The target was a Roadblock/LAMTOR2 domain-containing protein from Nitrosarchaeum sp., or possibly one domain of it. The site lay mainly on two helical stretches, one near each end of the chain, and took in a neighboring strand.

Target sequence: MISYDEICEVLLRVDPSIRYVGILDGEKITFRKRTGLYSLLNTSENVKSATHALMRWQSRRVFAAKFGMPLYAMAEYKLIKRVTMQLKGNVILLVSMDKDAPHDKIIKKLLKIKEKLSTDT

Starting nanobody (VHH): EVQLQASGGGLVQPGGSLRLSCAASGINVGNNVMSWYRQAPGKQREVVATISPNVPPVYQDSVEGRFTISRDMAKNTVYLQMNSLKPEDTAVYFCNAFVSSPGFSDYWGQGTQVTVSS

The predicted pose of the binder on its target:
């Protein structure tokens, strides 16, 4: 059975422009980051960031009956891009990438991998 | 002790094919995240393909459709089938195992040279 650490590493290897992959499951965050990269956020900030991403995700589900379930959300900053997806249940996947990352291509690959993980119950 | 032995490199003409092998000991290739990386002269090492339990293989865009990563559990070996080779595929290819327990460890094999030239 693939672990959250292994999922993070696989997803980190999808594209060289990915900086960080994190999984928030309840109170626990599991993450991997690009080797040799200085983190923009410390451990406390990463937990806070992931918790806020979960809160925003729950907010987006309010209109799911009208719009369907959200597939992903993206925020583009001057320095990075950040993508949020629901992995399963209340488990949130958070991916950050370089500001010039090919986010459309990356997101398509991430969604395909996520679908395969959900069919493995 | 984890050991990875990469082999199968060589000189081929454009359009040719090669199959790289990575024989592993000290780990099970079916239970771990296994990758092929490559490094061309003067460039950074880059991931080419990744295979892991219960997840479809992941490929770098430039090789998708031409390269296939696979594994043989009985031989404890990971393969990279490289078809329709191009001069830009010229590099030293490295096998990698990511082991998440205990702690996080990457294990690397010796490189195998692939040269695509007329």
């Amino acid at each position: 059975m693939i672990s959250y650490d292994e999922i993070c590493e696989v997803l980190l290897r999808v594209d060289p422009s990915i900086r960080y992959v994190g999984i928030l499951d309840g109170e626990k965050i599991t993450f991997r980051k690009r080797t040799g990269l200085y983190s923009l956020l410390n451990t406390s900030e990463n937990v806070k960031s992931a918790t806020h991403a979960l809160m925003r995700w729950q907010s987006r589900r309010v209109f799911a009956a009208k719009f369907g379930m959200p597939l992903y959300a993206m925020a583009e900053y001057k320095l990075i891009k950040r993508v949020t997806m629901q992995l399963k249940g209340n488990v949130i996947l958070l991916v950050s990438m370089d500001k010039d990352a090919p986010h459309d291509k990356i997101i398509k690959k991430l969604l395909k991998i996520k679908e395969k993980l959900s069919t493995d119950t | 002790e984890v050991q990875l032995q990469a082999s199968g490199g060589g000189l081929v003409q454009p359009g040719g094919s090669l199959r790289l092998s990575c024989a592993a000991s000290g780990i099970n290739v079916g239970n771990n995240v296994m990758s092929w990386y490559r490094q061309a002269p003067g460039k950074q090492r880059e991931v080419v393909a990744t295979i892991s339990p219960n997840v479809p293989p992941v490929y770098q865009d430039s090789v998708e459709g031409r390269f296939t990563i696979s594994r043989d559990m009985a031989k404890n070996t990971v393969y990279l089938q490289m078809n329709s080779l191009k001069p830009e595929d010229t590099a030293v290819y490295f096998c990698n195992a990511f082991v998440s327990s205990p702690g996080f460890s990457d294990y690397w094999g010796q490189g195998t040279q692939v040269t695509v030239s007329s």

Numbering ran sequentially along each chain, without an antibody scheme, and all substitutions were in the binder. Nothing was measured in the laboratory; every structure and every effect came from computation.

The combination N31R, N54H and S100L ranked far better than the starting design. In CDR2, Asn54 had only grazed the target, whereas His54 lay against target Ile2 and Glu6 and made backbone and side-chain hydrogen bonds to Glu6. Binder Ser52 and Pro53 also engaged that glutamate. In CDR3, Leu100 turned a glancing approach into packing on target Asp5 and Glu6, while Arg31 in CDR1 held no lasting contact. Enclosing Glu6 plausibly drove the gain, although no single substitution could be credited. All three were carried forward.

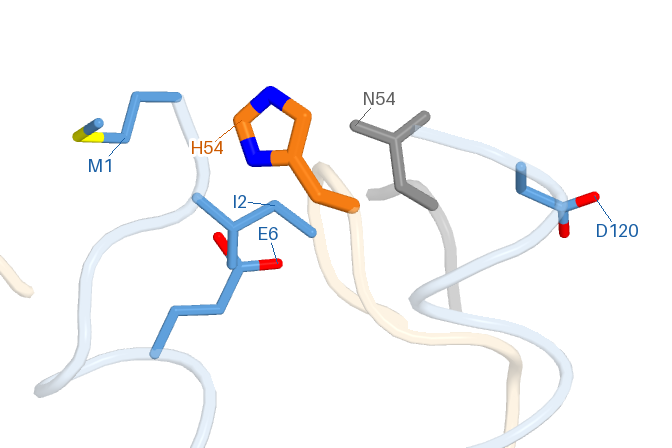
N54H with target Met1, Ile2, Glu6 and Asp120; close-ups show the old side chain in gray, the new in orange and target residues in blue. Each close-up shows one of several predicted models, with close polar atoms joined by dashes; the text counts only contacts that most of the models share.

With V33I, computed binding went up. Val33 in CDR1 had rested on target Glu9 and Val10, and isoleucine kept both while also reaching Glu6. Its extra carbon probably filled space along the helix. This mutant became the best design so far.

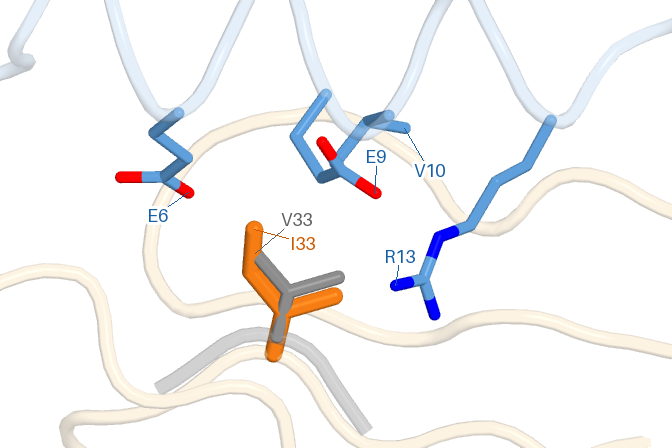
V33I with target Glu6, Glu9, Val10 and Arg13.

S101Y, S105A and D106E together left the ranking about the same. Within CDR3, Tyr101 gained a hydrogen bond to target Ser3, position 105 stayed out of contact, and Glu106 only brushed target Arg13, as aspartate had. Binder Ser35 and Asn96 lost their hydrogen bonds to Arg13, perhaps offsetting the new bond. The mutant was not kept.

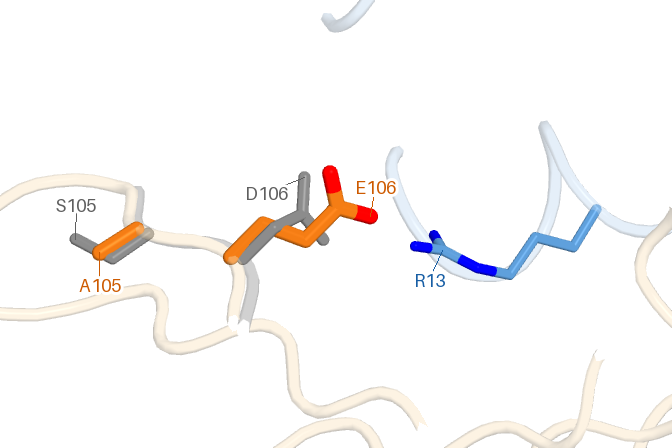
D106E and S105A with target Arg13.

The calculation strongly disfavored S35D with V58A. Ser35 in CDR1 had hydrogen-bonded to target Arg13, and Val58 in CDR2 had covered target Val10, Val14 and Ile113. Alanine would cover less of this hydrophobic patch, but the mutant could not be placed reliably, so the cause remained uncertain.

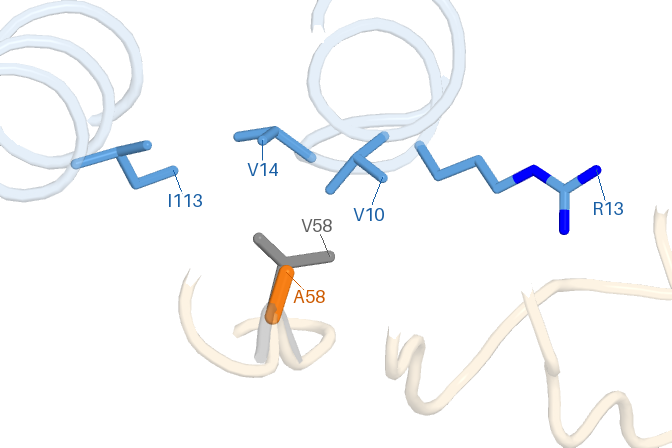
V58A laid onto the earlier design's pose, with target Val10, Arg13, Val14 and Ile113.

The pair P57I and S101Y ranked better. Tyr101 formed a hydrogen bond to target Asp5 that serine had lacked, while CDR2 position 57 made no stable contact as either residue. Binder Pro56 gained packing on target Ile113 and binder Val58 left target Val10, suggesting that removing the proline let the loop resettle. Both substitutions entered the best design so far.

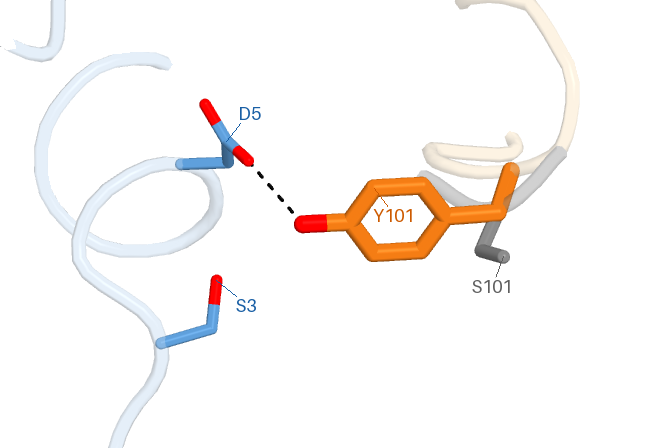
S101Y with target Ser3 and Asp5.

Computed binding fell sharply with S35D, H54L and F104N. Asp35 formed a salt bridge with target Arg13, but binder Asn96, Phe98 and Asp106 lost their hold on that arginine. Leu54 kept the backbone bond to target Glu6 but could not supply histidine's side-chain bond. In CDR3, Asn104 exchanged packing on target Asp5 and Arg32 for a hydrogen bond to Arg32. The new polar contacts apparently did not repay these losses.

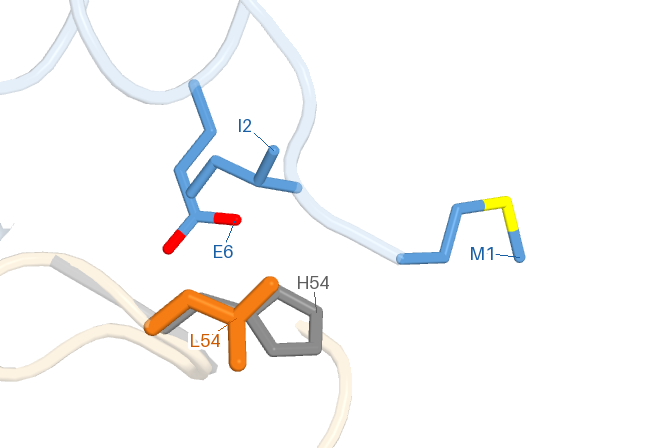
H54L with target Met1, Ile2 and Glu6.

F98Y was disfavored by the calculation. Phe98 in CDR3 had lain against target Glu9 and Arg13, and tyrosine kept only Glu9. The hydrogen bond from binder Asn96 and the salt bridge from binder Asp106 to Arg13 also disappeared, suggesting that one added hydroxyl disturbed the arrangement around the arginine.

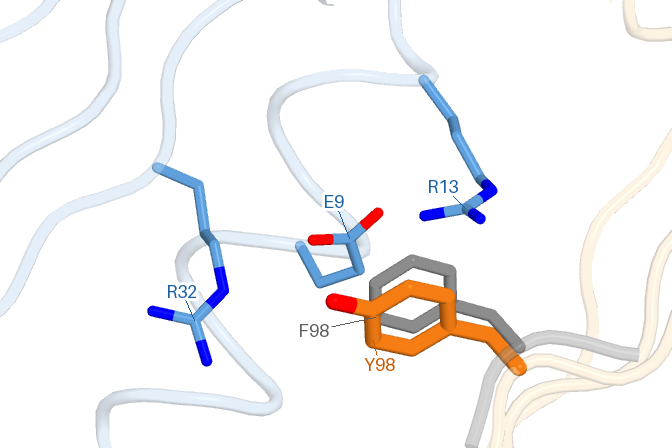
F98Y with target Glu9, Arg13 and Arg32.

L100Y ranked worse. Where leucine had packed against target Asp5 and Glu6, tyrosine merely skimmed Glu6, and neighboring binder Tyr101 lost its bond to Asp5. The larger, flat ring seemed to fit this spot less well.

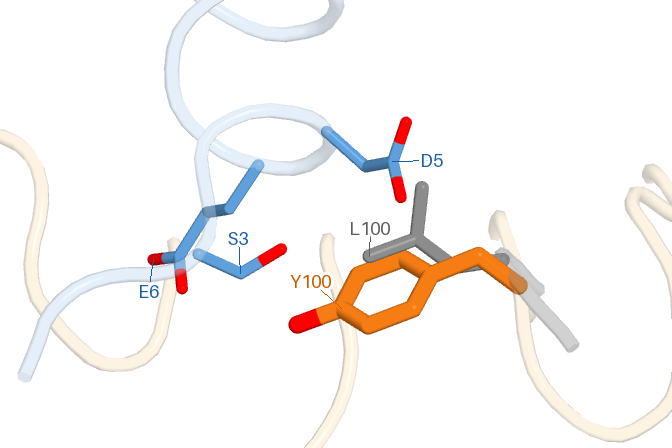
L100Y with target Ser3, Asp5 and Glu6.

For T50Y, P53K and F98H, computed binding dropped steeply. The original residues had contacted target Val10 (Thr50, in CDR2), Glu6 (Pro53), and Glu9 and Arg13 (Phe98). Crowding at the first two positions or greater polarity at the third might have been responsible, but no dependable complex emerged to distinguish them.

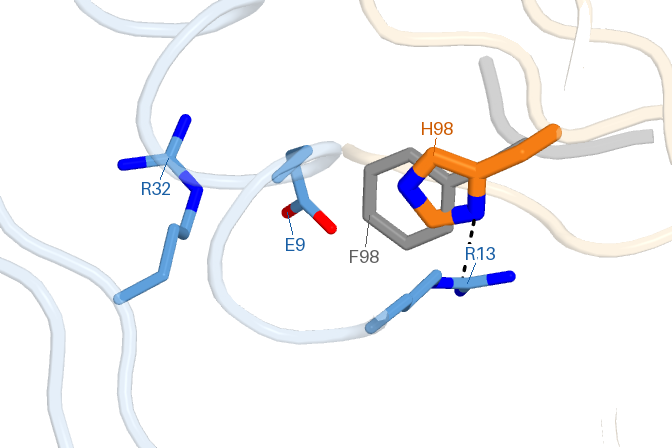
F98H with target Glu9, Arg13 and Arg32.

L100D lowered computed binding. Aspartate kept none of leucine's packing on target Asp5 and Glu6, and the Tyr101 bond to Asp5 was again lost. A carboxylate beside two acidic residues would be expected to be repelled, as well as offering less nonpolar surface.

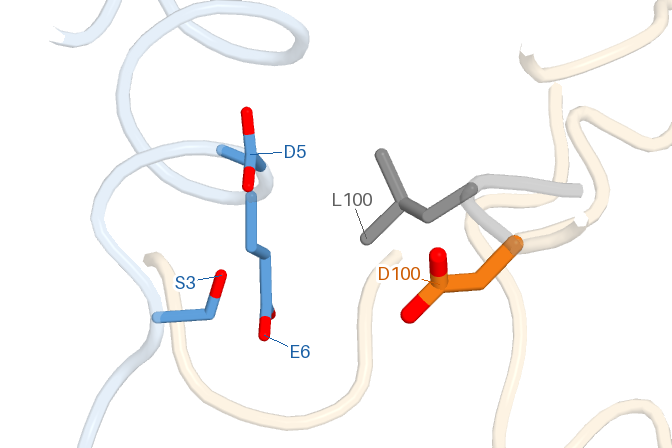
L100D with target Ser3, Asp5 and Glu6.

The reversion Y101S made little difference to the ranking, although it removed the hydrogen bond to target Asp5. That bond therefore appeared dispensable, and the earlier gain more likely came from P57I, acting indirectly. Tyr101 stayed in the best design so far.

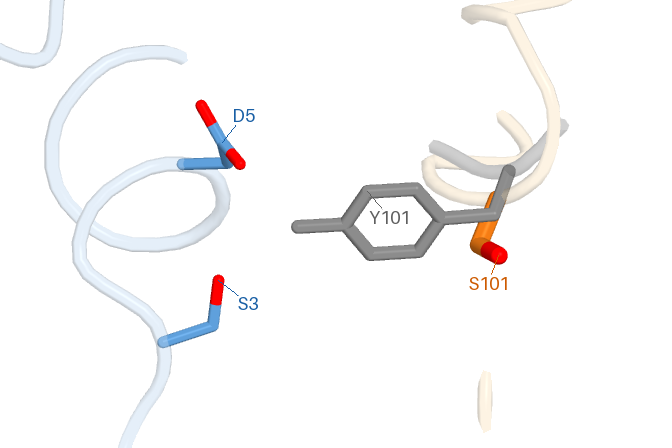
Y101S with target Ser3 and Asp5.

F104L was neither favored nor disfavored to any clear degree. Leucine packed on target Asp5 and Arg32 as phenylalanine had, implying that an aromatic ring was not required there. Phe104 was retained.

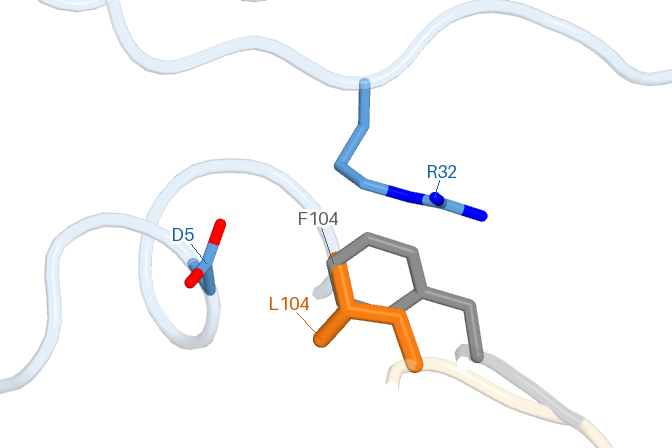
F104L with target Asp5 and Arg32.

P56E combined with L100W ranked far worse. Pro56 had nestled against target Ile113, Lys116 and Leu117, and Leu100 against target Asp5 and Glu6. Glutamate would bring charge to a largely nonpolar patch, and tryptophan might be too bulky, but without a trustworthy binding mode both explanations were tentative.

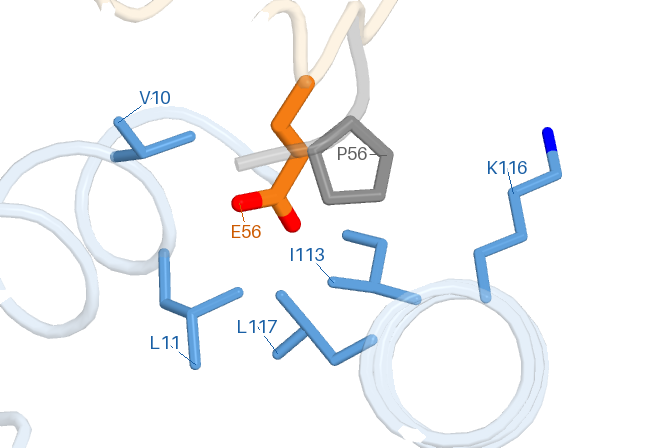
P56E laid onto the earlier design's pose, with target Val10, Leu11, Ile113, Lys116 and Leu117.

I33W, P53H and F104D were heavily disfavored as a set. They put larger rings where Ile33 and Pro53 had sat close to target Glu6, and an acid where Phe104 had touched target Asp5. Crowding and repulsion were both plausible, though the calculation did not settle on a complex.

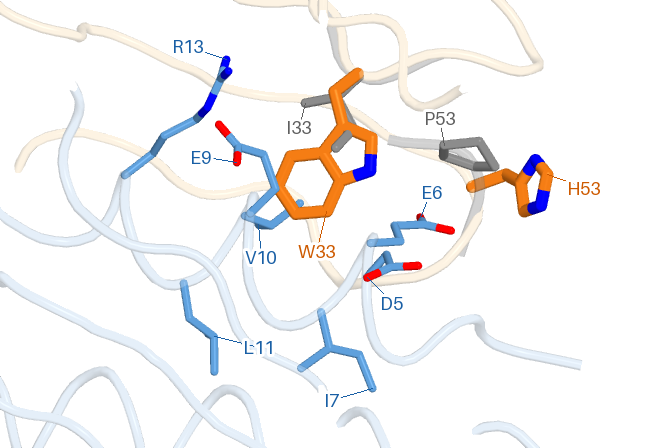
I33W and P53H laid onto the earlier design's pose, with target Asp5, Glu6, Ile7, Glu9, Val10 and Arg13.

With F104Y, computed binding was essentially unchanged. Tyrosine preserved the packing on target Arg32 and replaced that on target Asp5 with a hydrogen bond. The hydroxyl was thus tolerated here, in contrast to position 98, but it was not adopted.

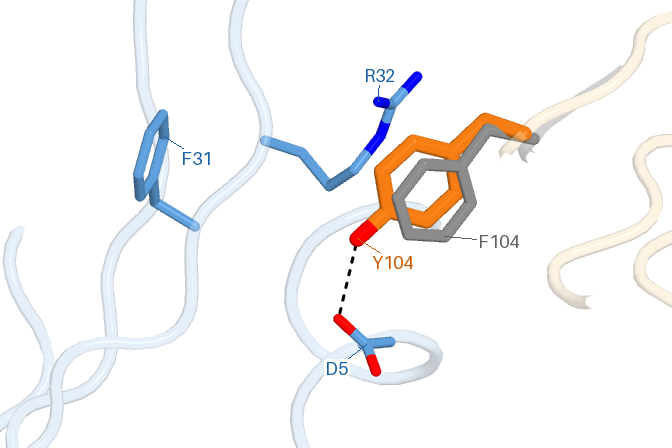
F104Y with target Asp5, Phe31 and Arg32.

V55A with F98D sent computed binding far down. Val55 in CDR2 had packed on target Glu6, Ile7 and Val10 while its backbone bonded to Glu6. Alanine would shrink that contact, and Asp98 would replace phenylalanine's ring with a negative charge beside target Glu9. The mutant's placement was too uncertain to test either idea.

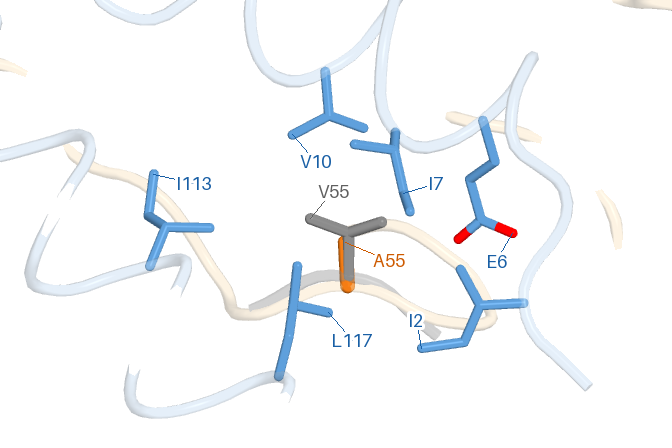
V55A laid onto the earlier design's pose, with target Ile2, Glu6, Ile7, Val10, Ile113 and Leu117.

The double mutant L100H, F104N ranked far worse. His100 kept target Asp5 but lost Glu6, while Asn104 lost Asp5 and hardly reached target Arg32. Weakening both nonpolar CDR3 contacts at once probably loosened the loop against the target.

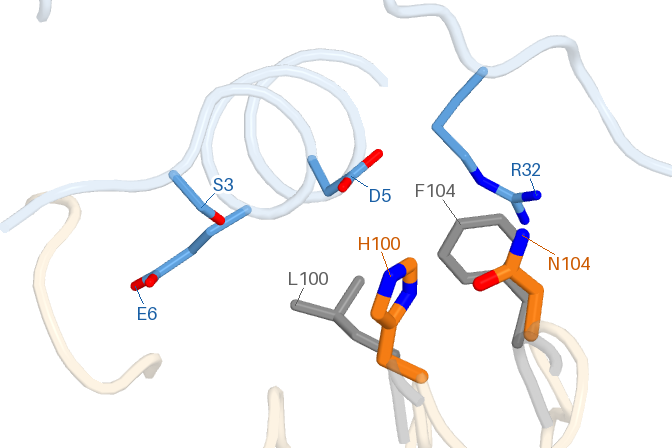
L100H and F104N with target Ser3, Asp5, Glu6 and Arg32.

The calculation also weighed heavily against I33V, P53R and L100S. Val33 gave up target Glu9 and Ser100 gave up target Glu6. Arg53 replaced proline's packing on Glu6 with a backbone hydrogen bond and formed no salt bridge, despite the opposite charges. Lost packing was a likely cause, consistent with the earlier preference for Ile33.

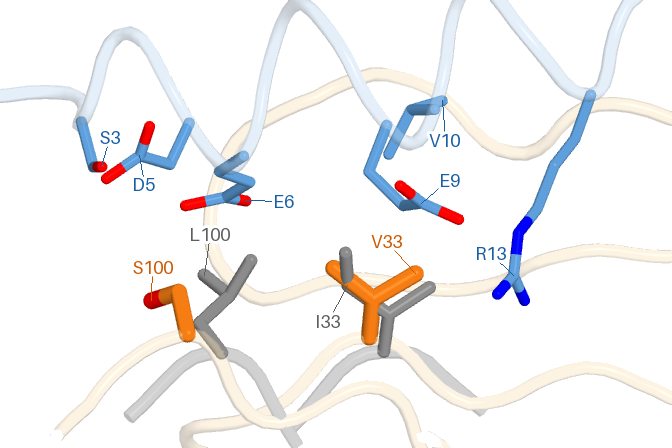
I33V and L100S with target Ser3, Asp5, Glu6, Glu9, Val10 and Arg13.

Computed binding went down with L100T, G103R and F104P. Thr100 reached target Asp5 but no longer Glu6, and Pro104 left Asp5 and scarcely met target Arg32. Arg103, like the glycine before it, found no lasting partner, so its charge apparently did not make up for the reduced CDR3 packing.

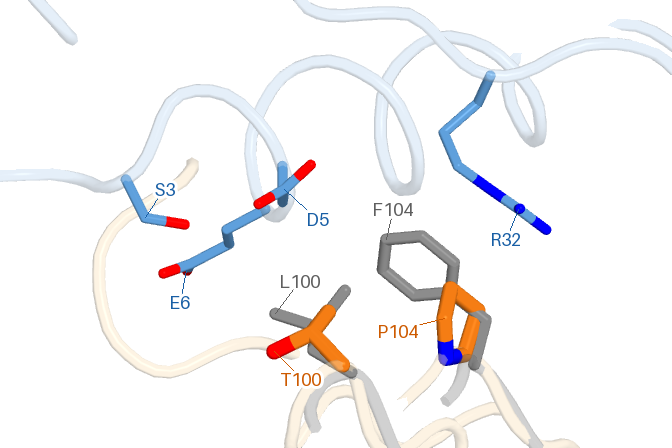
L100T and F104P with target Ser3, Asp5, Glu6 and Arg32.

The best design overall carried N31R, V33I, N54H, P57I, S100L and S101Y. It ranked far better than the start, and its interface was predicted with confidence.

Final sequence: EVQLQASGGGLVQPGGSLRLSCAASGINVGRNIMSWYRQAPGKQREVVATISPHVPIVYQDSVEGRFTISRDMAKNTVYLQMNSLKPEDTAVYFCNAFVLYPGFSDYWGQGTQVTVSS

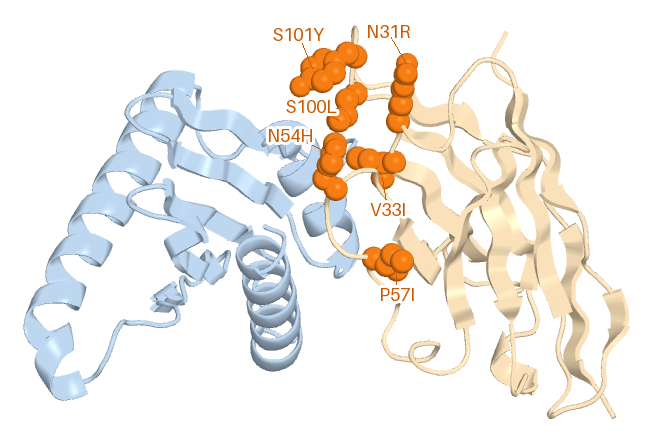
The final complex, with the target in pale blue, the binder in pale orange and side chains that differ from the start as orange spheres.

Overall, the predictions favored a binder that enclosed target Glu6 with packing and hydrogen bonds from CDR2 residues 52 to 55, including histidine at 54. Medium-sized aliphatic side chains were preferred alongside, with isoleucine at 33 and leucine at 100. Binder Val55, Pro56 and Val58 covered the hydrophobic surface of target Ile7, Val10, Val14, Ile113 and Leu117, although they were changed only in combinations. Target Arg13 was held by binder Ser35, Asn96, Asp106 and Phe98, where phenylalanine was preferred to tyrosine. Position 104 accepted phenylalanine, leucine or tyrosine against target Arg32, and position 101 accepted serine or tyrosine. Isoleucine at 57 seemed to help without touching the target.

The calculations argued against an acid or an aromatic ring at 100. Less directly, they also argued against bulky or charged replacements at 33, 50, 53 and 56, small polar residues at 104, and new salt bridges that displaced existing contacts.